# Mutating a nanobody against a Nocardia DUF6197 protein

The target is a DUF6197 family protein from Nocardia, and the sequence used here may be just one domain of it.

Target sequence: MSIKANLTTALELVNAGWAKGNVYDSGCYCLLGAIAAARTGLRGREFQDWHYHYHTDSAYNVTPEVELVAEVAATEFPGRGDGEYLADQVYRFNDNPDTQQADVVRVLAKAIEAAGE

The binder is a nanobody (VHH) of 122 residues, numbered sequentially along its chain rather than by an antibody scheme.

Starting design: QVQLVESGGGSAQPGGSLRLSCAVSGSTSSIWFMGWFRQAPGKQRELVARISSRTGRINYADSVKGRFTISRDNGWNTVYLQSNSLKPEDSAVYYCNVIDADLAEGDYDEYWGQGTQVTVSS

Predicted structure:
């Protein structure tokens, strides 16, 4: 799998529509959801159905892409995503009251740079 | 190619312990994650424990936290799972899992072992 390709796809999904409070909603993805959709290749209702059955499977939430994004988010926006578990850091950053779509885009863009060094 | 060989599975009594080992062989670039998954009959495969070589961070499933300990050798050639205070619900096939990444290229491959059965009597 390509970390950079998956993060680039996740960036495209978030740019087209960003979700807060939900992994997926009507064509919009949260940060964690966008990465999962990129890795699985699933979209829309197929992604939603897949996530409904597997959302508790932490194997899909503990990946190189998620770790890079969590590190970047912590560096660029300190204090927005606390948590012991990797996925918790990412979704708490996404759902933080101060977080906007542009912040998520910035995190993805910087993670893409880090993946391609 | 990379190959993973699990050992250390078997039968245990409730409250007992087992130590699982996974030997990684073949041509690796850079190990990013090593970990253990398990699958009981009729259930989805679930993460048990995973360790990042990049950050040193360890993730455990809530169901095993405090009872299981993941570790590895210094060379990242072997990953271990020390499974203490075993319960009947820990009975499953345990799979070793490795993510091998080329950090310069930003690519990775995921490898799985054949699995080792752990059975805890009820």
């Amino acid at each position: 799998m390509s970390i950079k390709a998956n993060l680039t796809t996740a960036l495209e999904l978030v740019n087209a529509g960003w979700a807060k409070g939900n992994v997926y909603d009507s064509g919009c993805y949260c940060l964690l959801g966008a990465i999962a959709a990129a890795r699985t290749g699933l979209r829309g209702r197929e992604f939603q159905d897949w996530h409904y059955h597997y959302h508790t499977d932490s194997a899909y939430n503990v990946t190189p892409e998620v770790e890079l994004v969590a590190e970047v988010a912590a560096t660029e926006f300190p204090g927005r995503g606390d948590g012991e578990y990797l996925a918790d850091q990412v979704y708490r950053f996404n759902d933080n009251p101060d977080t906007q779509q542009a912040d998520v885009v910035r995190v993805l863009a910087k993670a893409i740079e880090a993946a391609g060094e | 190619q990379v190959q993973l060989v699990e050992s250390g599975g078997g039968s245990a009594q409730p409250g007992g312990s087992l130590r699982l080992s996974c030997a990684v062989s073949g041509s690796t670039s850079s190990i990013w994650f090593m970990g253990w998954f398990r699958q009981a009959p009729g259930k989805q495969r679930e993460l048990v424990a995973r360790i990042s070589s990049r950050t040193g961070r360890i993730n455990y499933a809530d169901s095993v936290k405090g009872r299981f300990t993941i570790s590895r050798d210094n060379g990242w050639n072997t990953v271990y799972l020390q499974s203490n205070s075993l319960k009947p619900e820990d009975s499953a096939v345990y799979y070793c899992n490795v993510i091998d990444a080329d950090l310069a290229e930003g690519d990775y491959d995921e490898y799985w072992g054949q699995g080792t059965q752990v059975t805890v009597s009820s």

The site on the target centers on a helix carrying Pro64, Glu65, Glu67, Leu68 and Glu71, together with the preceding Val62 and Thr63. The N-terminal residues Met1 to Ile3 lie on one side, and Ser58, Glu84 and Tyr85 on the other. The surface thus combines nonpolar patches, acidic side chains and exposed backbone.

All structures here are computed, as is every verdict on whether a mutation strengthens, weakens or preserves binding. Each candidate is built on and compared with the baseline, the best design up to that point.

## Candidate 1: N59F + G106S

In the binder's CDR2, Asn59 lies against target Val62 and Tyr85. In CDR3, Gly106 pairs its backbone with that of target Ile3. With N59F + G106S, the binder is predicted to grip the target better, and both mutations enter the baseline.

Phe59 keeps the old contacts and adds target Ser58. Ser106 preserves the pairing and hydrogen-bonds to the backbone of target Lys4 and Ala115, while binder Leu103 settles against target Leu68. A broader nonpolar face and a new hydroxyl could each help, and their contributions cannot be separated.

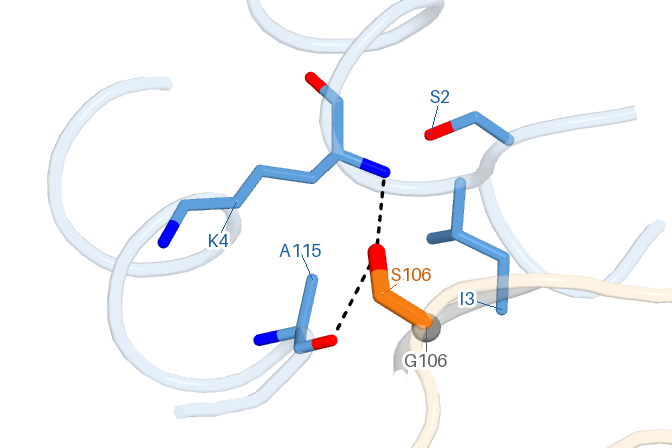
G106S near target Ser2, Ile3, Lys4 and Ala115, with the old residue in gray, the new one in orange and the target's residues in blue. Dashes in these pictures mark polar contacts in a single prediction; the discussion ignores those that don't recur across predictions.

## Candidate 2: W32I

Binder Trp32, in CDR1, rests on target Ile3, Pro64 and Leu68 and hydrogen-bonds to Glu67. Due to W32I, the predicted interaction is severely undermined, so the baseline stands.

No reliable binding geometry emerges. Isoleucine is hydrophobic, but it probably cannot span the patch that the indole covers, and its side chain has no hydrogen bond donor.

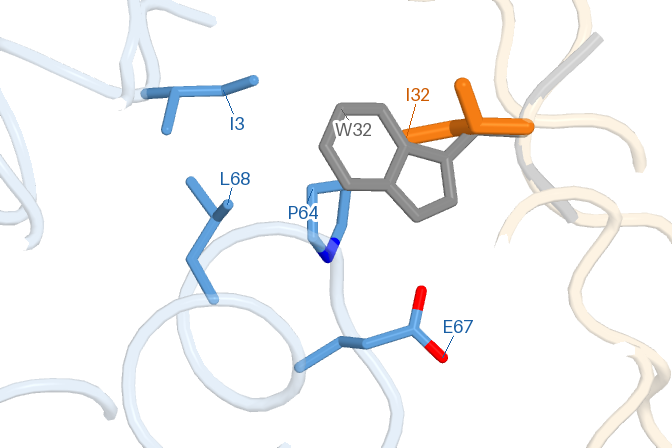
W32I laid onto the baseline's pose, beside target Ile3, Pro64, Glu67 and Leu68.

## Candidate 3: W32M + D107H

Binder Trp32 links target Ile3 to the central helix, while Asp107 in CDR3 only grazes target Met1 and Ser2. Variant W32M + D107H is modelled as a badly compromised binder and is dropped.

The nanobody cannot be placed with confidence. Flexible methionine may be a poor substitute for a flat, rigid ring, although His107 could share the blame.

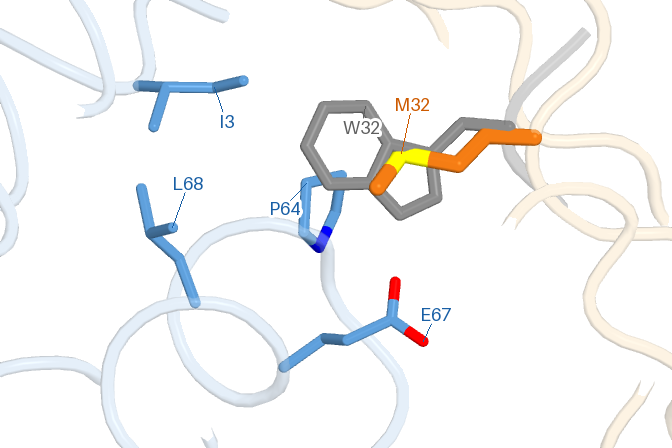
W32M with target Ile3, Pro64, Glu67 and Leu68.

## Candidate 4: L103F

Leu103, in the binder's CDR3, leans on target Leu68. With L103F, the computed grip is far worse, and leucine stays.

Phe103 merely brushes target Glu117. Farther away, binder Leu47 loses target Val62 and binder Phe59 loses target Ser58. The ring may not fit where leucine does, shifting the whole nanobody.

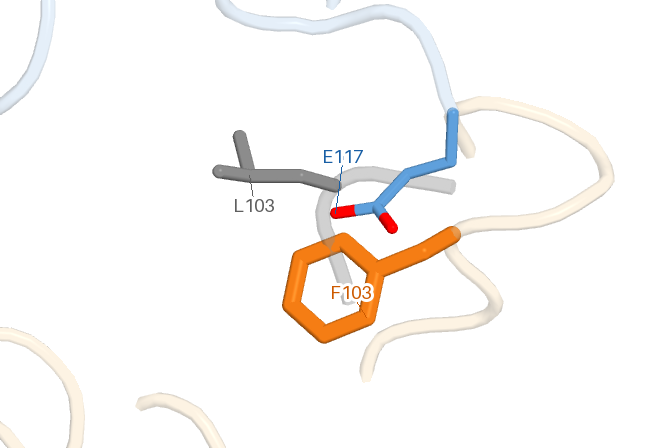
L103F near target Glu117, with the old binder laid onto the new pose.

## Candidate 5: R54M

Binder Arg54, in CDR2, forms a salt bridge with target Glu71. Due to R54M, the interaction is expected to weaken greatly, and the mutation is set aside.

Met54 makes only glancing contact with target Glu67. Binder Phe59 and Leu103 also come away from target Ser58 and Leu68, respectively. Methionine offers a long side chain without charge, so the likely cost is losing a positive group beside an acidic helix.

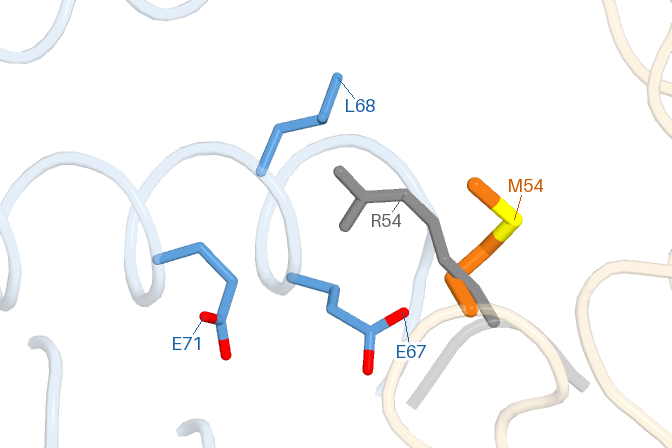
R54M alongside target Glu67, Leu68 and Glu71.

## Candidate 6: F59Y

Binder Phe59 covers target Ser58, Val62 and Tyr85. Variant F59Y behaves in the prediction as a much poorer binder and is not kept.

Tyr59 retains target Val62, reaches Leu86 and hydrogen-bonds to Glu67, but leaves Ser58 and Tyr85. Binder Asp62 gains a hydrogen bond to target Tyr85, while binder Ser106 loses its bond to target Ala115. The hydroxyl may draw the ring out of a better packing position.

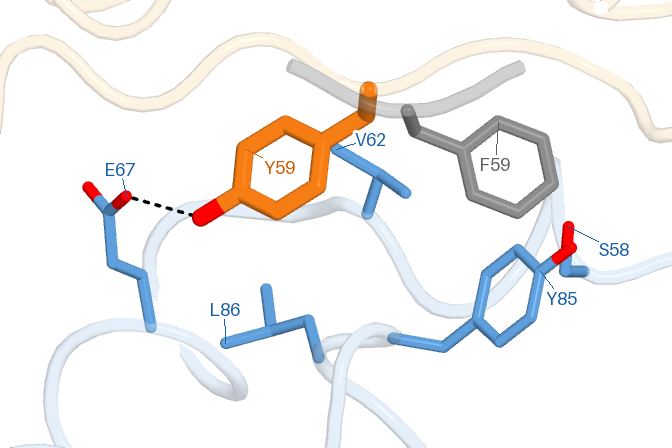
F59Y among target Ser58, Val62, Glu67, Tyr85 and Leu86.

## Candidate 7: W32Y + F59N

Binder Trp32 sits over target Ile3, Pro64, Glu67 and Leu68, and Phe59 over target Ser58, Val62 and Tyr85. With W32Y + F59N, the predicted grip is much weaker, leaving the baseline unchanged.

No dependable pose is found. Both side chains shrink, presumably thinning the packing in separate places. Asn59 is compatible with a bound pose in the starting design, so suspicion leans toward Tyr32 or the combination.

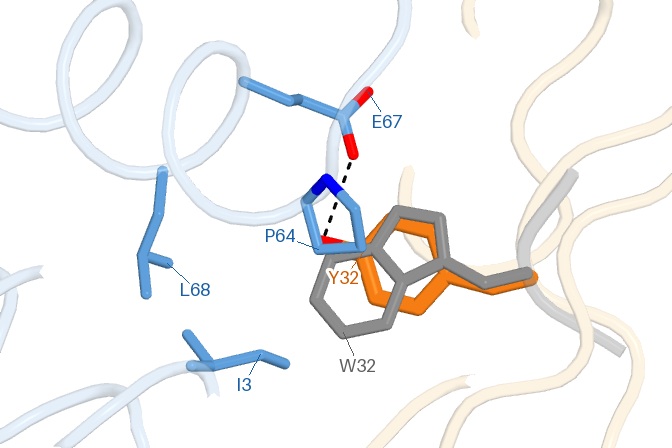
W32Y with target Ile3, Pro64, Glu67 and Leu68.

## Candidate 8: Y108S

Tyr108, in the binder's CDR3, pairs its backbone with target Met1. It also lies against target Met1, Ile3, Pro64 and Glu65 and hydrogen-bonds to Arg39 and Glu65. Due to Y108S, the modelled interaction is essentially undisturbed. With no clear gain, the baseline keeps tyrosine.

Ser108 maintains the pairing, adds a hydrogen bond to the Met1 backbone and still touches Ile3. Elsewhere, binder Arg54 gains packing against target Glu71, and binder Leu103 leaves target Leu68. The main chain may matter more here than the ring, despite the ring's extensive contacts.

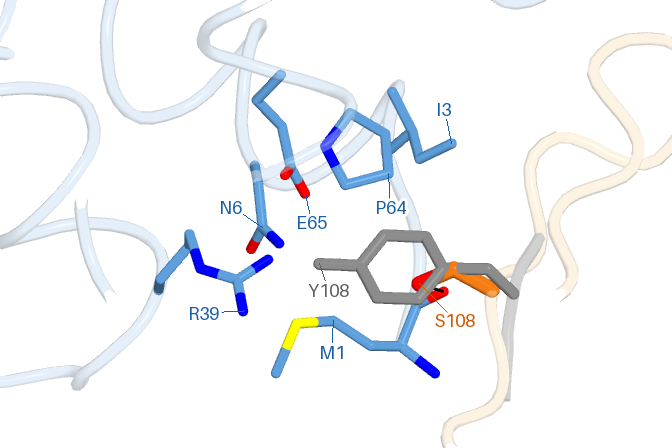
Y108S with target Met1, Ile3, Asn6, Arg39, Pro64 and Glu65.

## Candidate 9: W32R + T55S

Binder Trp32 and CDR2 residue Thr55 both hydrogen-bond to target Glu67. Thr55 also presses against it, while Trp32 covers the neighboring nonpolar patch. Variant W32R + T55S is predicted to be a heavily compromised binder and is discarded.

Its position on the target is uncertain. Arginine could in principle pair with Glu67, but would bring charge onto target Ile3, Pro64 and Leu68. Serine lacks threonine's methyl group, and either change might contribute.

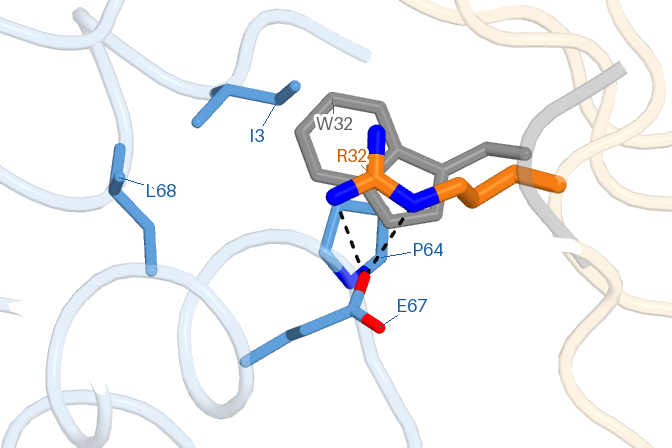
W32R beside target Ile3, Pro64, Glu67 and Leu68.

## Candidate 10: W32F + F59N

Binder Trp32 supplies both packing and a hydrogen bond at the target's central helix, and Phe59 meets target Ser58, Val62 and Tyr85. With W32F + F59N, the binder is expected to hold the target far less well, and neither mutation is retained.

The complex has no trustworthy pose. Phenylalanine is aromatic, but it is smaller than tryptophan and cannot donate a hydrogen bond to target Glu67. The simultaneous loss of Phe59 prevents a clean attribution.

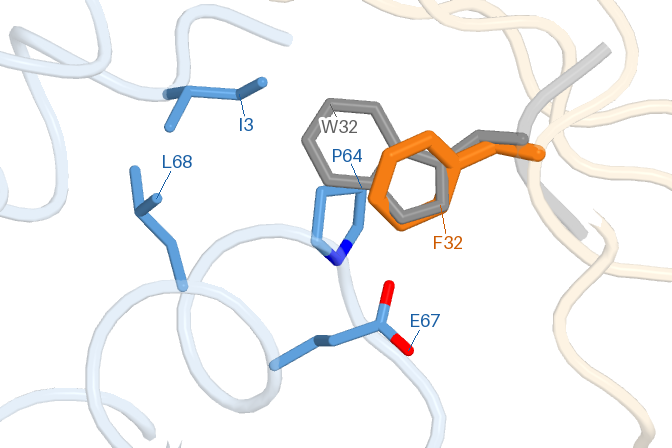
W32F with target Ile3, Pro64, Glu67 and Leu68.

## Candidate 11: D107L

Binder Asp107 has only faint contact with target Met1 and Ser2. Due to D107L, the predicted interaction is reinforced, and Leu107 joins Phe59 and Ser106 in the baseline.

Leu107 packs against target Ser2. A nonpolar side chain is probably easier to shield from water than a carboxylate with no partner. The gain comes despite lost hydrogen bonds from binder Gln44 to target Tyr54 and from binder Ser106 to target Ala115. Binder Leu103 now rests on target Ala115 instead of Leu68.

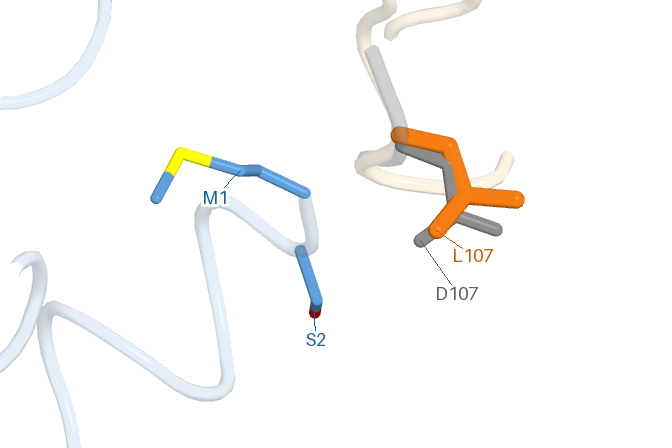
D107L next to target Met1 and Ser2.

## Candidate 12: F59L + S106E

Binder Phe59 contacts target Ser58, Val62 and Tyr85, while Ser106 hydrogen-bonds to the backbone of target Ile3 and Lys4. Variant F59L + S106E is computed to be a far weaker binder, so the baseline holds.

Leu59 touches target Glu84 and Tyr85 instead. Glu106 keeps the Ile3 pairing and lies against target Lys4, Ala115 and Gly116, but lacks the Lys4 hydrogen bond. Binder Arg50 loses its bond to the target Val62 backbone, and binder Asp62 comes close to the like-charged target Glu84. These costs may outweigh the new contacts, though neither mutation can be singled out.

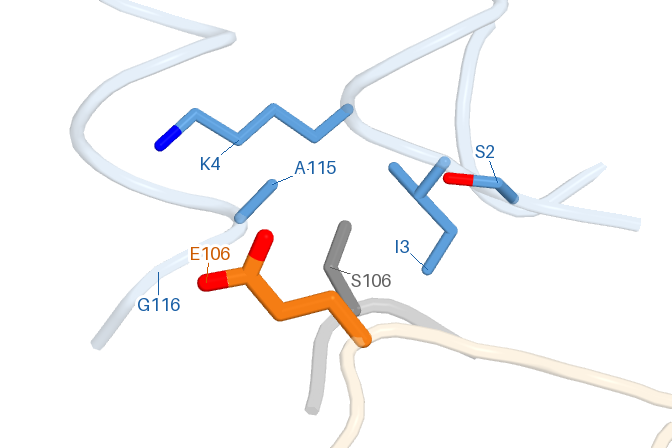
S106E with target Ser2, Ile3, Lys4, Ala115 and Gly116.

## Candidate 13: L103P + A104F

Binder Leu103 rests on target Ala115, and its CDR3 neighbor Ala104 has no consistent partner. With L103P + A104F, the modelled grip deteriorates sharply, and the pair is rejected.

Pro103 only skims target Ala115 and Gly116, and Phe104 scarcely reaches Gly116. Binder Phe59 also loses target Ser58. Proline may constrain the loop awkwardly, while the added ring finds little to cover.

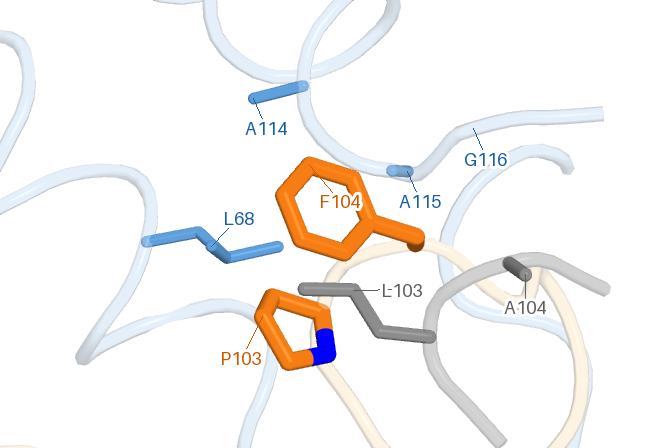
L103P + A104F near target Leu68, Ala114, Ala115 and Gly116, with the old binder laid onto the new pose.

## Candidate 14: L103F

This mutation is now made in the Leu107 background, where binder Leu103 contacts target Ala115. Due to L103F, the interaction is predicted to be strongly undermined, and leucine remains.

Phe103 makes only marginal contact with target Ala115 and Glu117. Binder Ser106 regains its bond to the target Ala115 backbone, but binder Leu47 again loses target Val62. The similar result in both backgrounds suggests that the ring's shape is unsuitable.

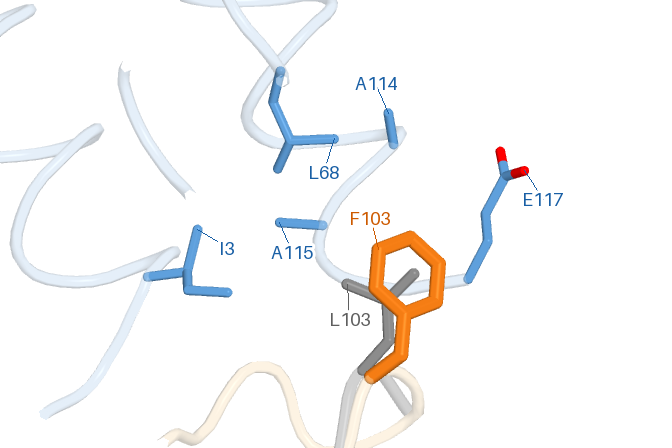
L103F with target Ile3, Leu68, Ala114, Ala115 and Glu117.

## Candidate 15: F59Y

With Leu107 in place, binder Phe59 still lies against target Ser58, Val62 and Tyr85. Variant F59Y is modelled as a greatly impaired binder and is not carried forward.

Tyr59 again trades Ser58 and Tyr85 for target Leu86 and a hydrogen bond to Glu67. Binder Gln44, Arg57 and Asp62 gain hydrogen bonds to target Tyr54, the Glu84 backbone and Tyr85, respectively, while binder Leu47 loses target Val62. The extra polar contacts apparently do not repay the disturbed packing.

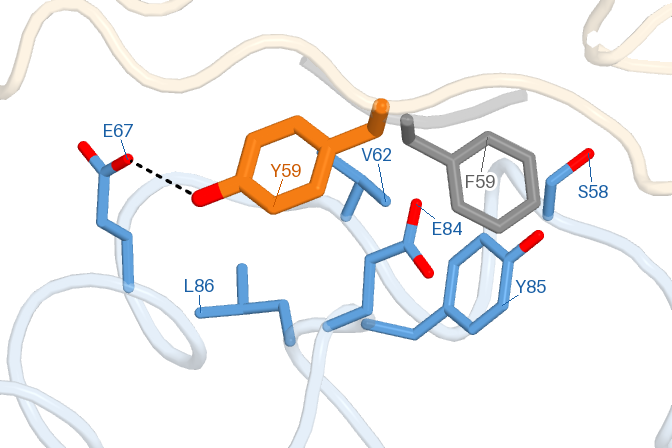
F59Y among target Ser58, Val62, Glu67, Glu84, Tyr85 and Leu86.

## Candidate 16: W32V

Binder Trp32 continues to cover target Ile3, Pro64 and Leu68 and to bond with Glu67. With W32V, the expected grip is far worse, and the baseline is unchanged.

No convincing bound arrangement appears. Like isoleucine, valine probably leaves much of the patch uncovered and offers Glu67 no partner.

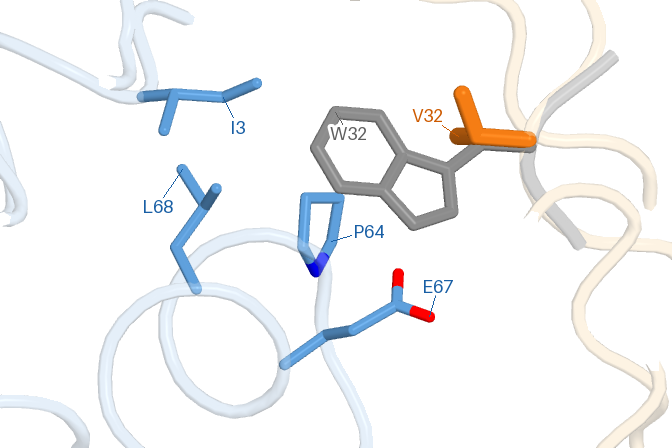
W32V beside target Ile3, Pro64, Glu67 and Leu68.

## Candidate 17: L103G

Binder Leu103 sits against Ala115, near the target's C-terminus. Due to L103G, the computed interaction suffers greatly, and the mutation is dropped.

Gly103 makes no lasting contact. Binder Leu47, Phe59 and Ser106 lose their links to target Val62, Ser58 and Lys4, respectively, while new contacts form with target His53, Leu86 and Gly116. Since both larger and smaller replacements fare poorly, leucine may help seat the loop, although its modest contacts do not fully explain the size of the effect.

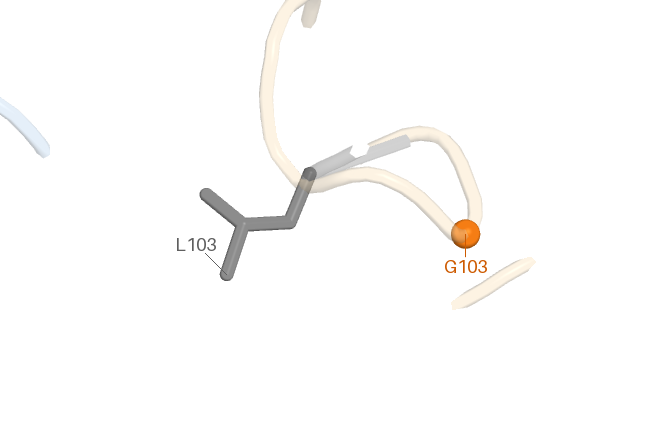
L103G with the old binder laid onto the new pose and no target residue close enough to be drawn.

## Candidate 18: W32Y

Binder Trp32 spans target Ile3, Pro64 and Leu68 and donates a hydrogen bond to Glu67. Variant W32Y is predicted to be a much weaker binder, so tryptophan stays.

Tyr32 lies against Pro64 and Glu67 and preserves the hydrogen bond, but no longer reaches Ile3 or Leu68. Binder Arg54 gains a salt bridge to target Glu67, and binder Ser106 a bond to the target Ala115 backbone. An aromatic donor therefore seems insufficient, and the breadth of the indole probably matters.

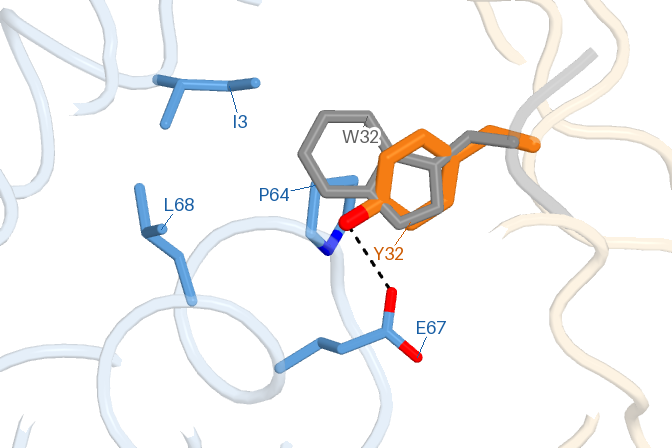
W32Y with target Ile3, Pro64, Glu67 and Leu68.

## The final design

The best design overall is candidate 11, which carries N59F + G106S + D107L. It is predicted to bind far better than the starting design, and its interface is modelled with confidence.

Final sequence: QVQLVESGGGSAQPGGSLRLSCAVSGSTSSIWFMGWFRQAPGKQRELVARISSRTGRIFYADSVKGRFTISRDNGWNTVYLQSNSLKPEDSAVYYCNVIDADLAESLYDEYWGQGTQVTVSS

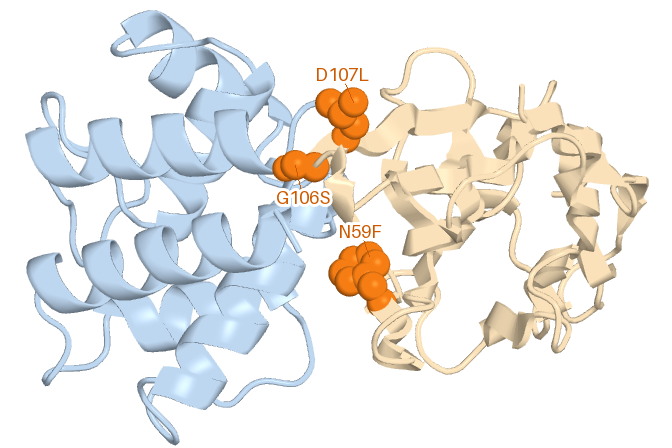
The whole final complex, with the target in pale blue, the binder in pale orange and the side chains that differ from the start as orange spheres.

## What this target wants from a binder

At the center, the predictions favor tryptophan at binder position 32, covering target Ile3, Pro64 and Leu68 while bonding to Glu67. Every candidate that replaces it fares far worse. Around it, binder Phe33 and Ile99 add packing on target Pro64, Ser52 and Thr55 bond to target Glu67, and Arg50 holds the target Val62 backbone, though none of these is tested alone. Arginine is favored over methionine at 54, even though its salt bridge is not among the final design's contacts.

On the flank formed by target Ser58, Val62 and Tyr85, the predictions favor phenylalanine at binder position 59, whose nonpolar ring does much better than tyrosine's.

In CDR3, they favor leucine at 103 and backbone pairing from 106 and 108 to the target's N-terminus. Serine suits 106, although its benefit is seen only together with Phe59. Leucine is preferred to aspartate at 107, and 108 accepts either tyrosine or serine.

The changes to avoid, by these predictions, are a smaller side chain at 32, loss of the charge at 54, a hydroxyl on the ring at 59, and phenylalanine or glycine at 103. Extra hydrogen bonds do not rescue the candidates that give up well-fitted packing.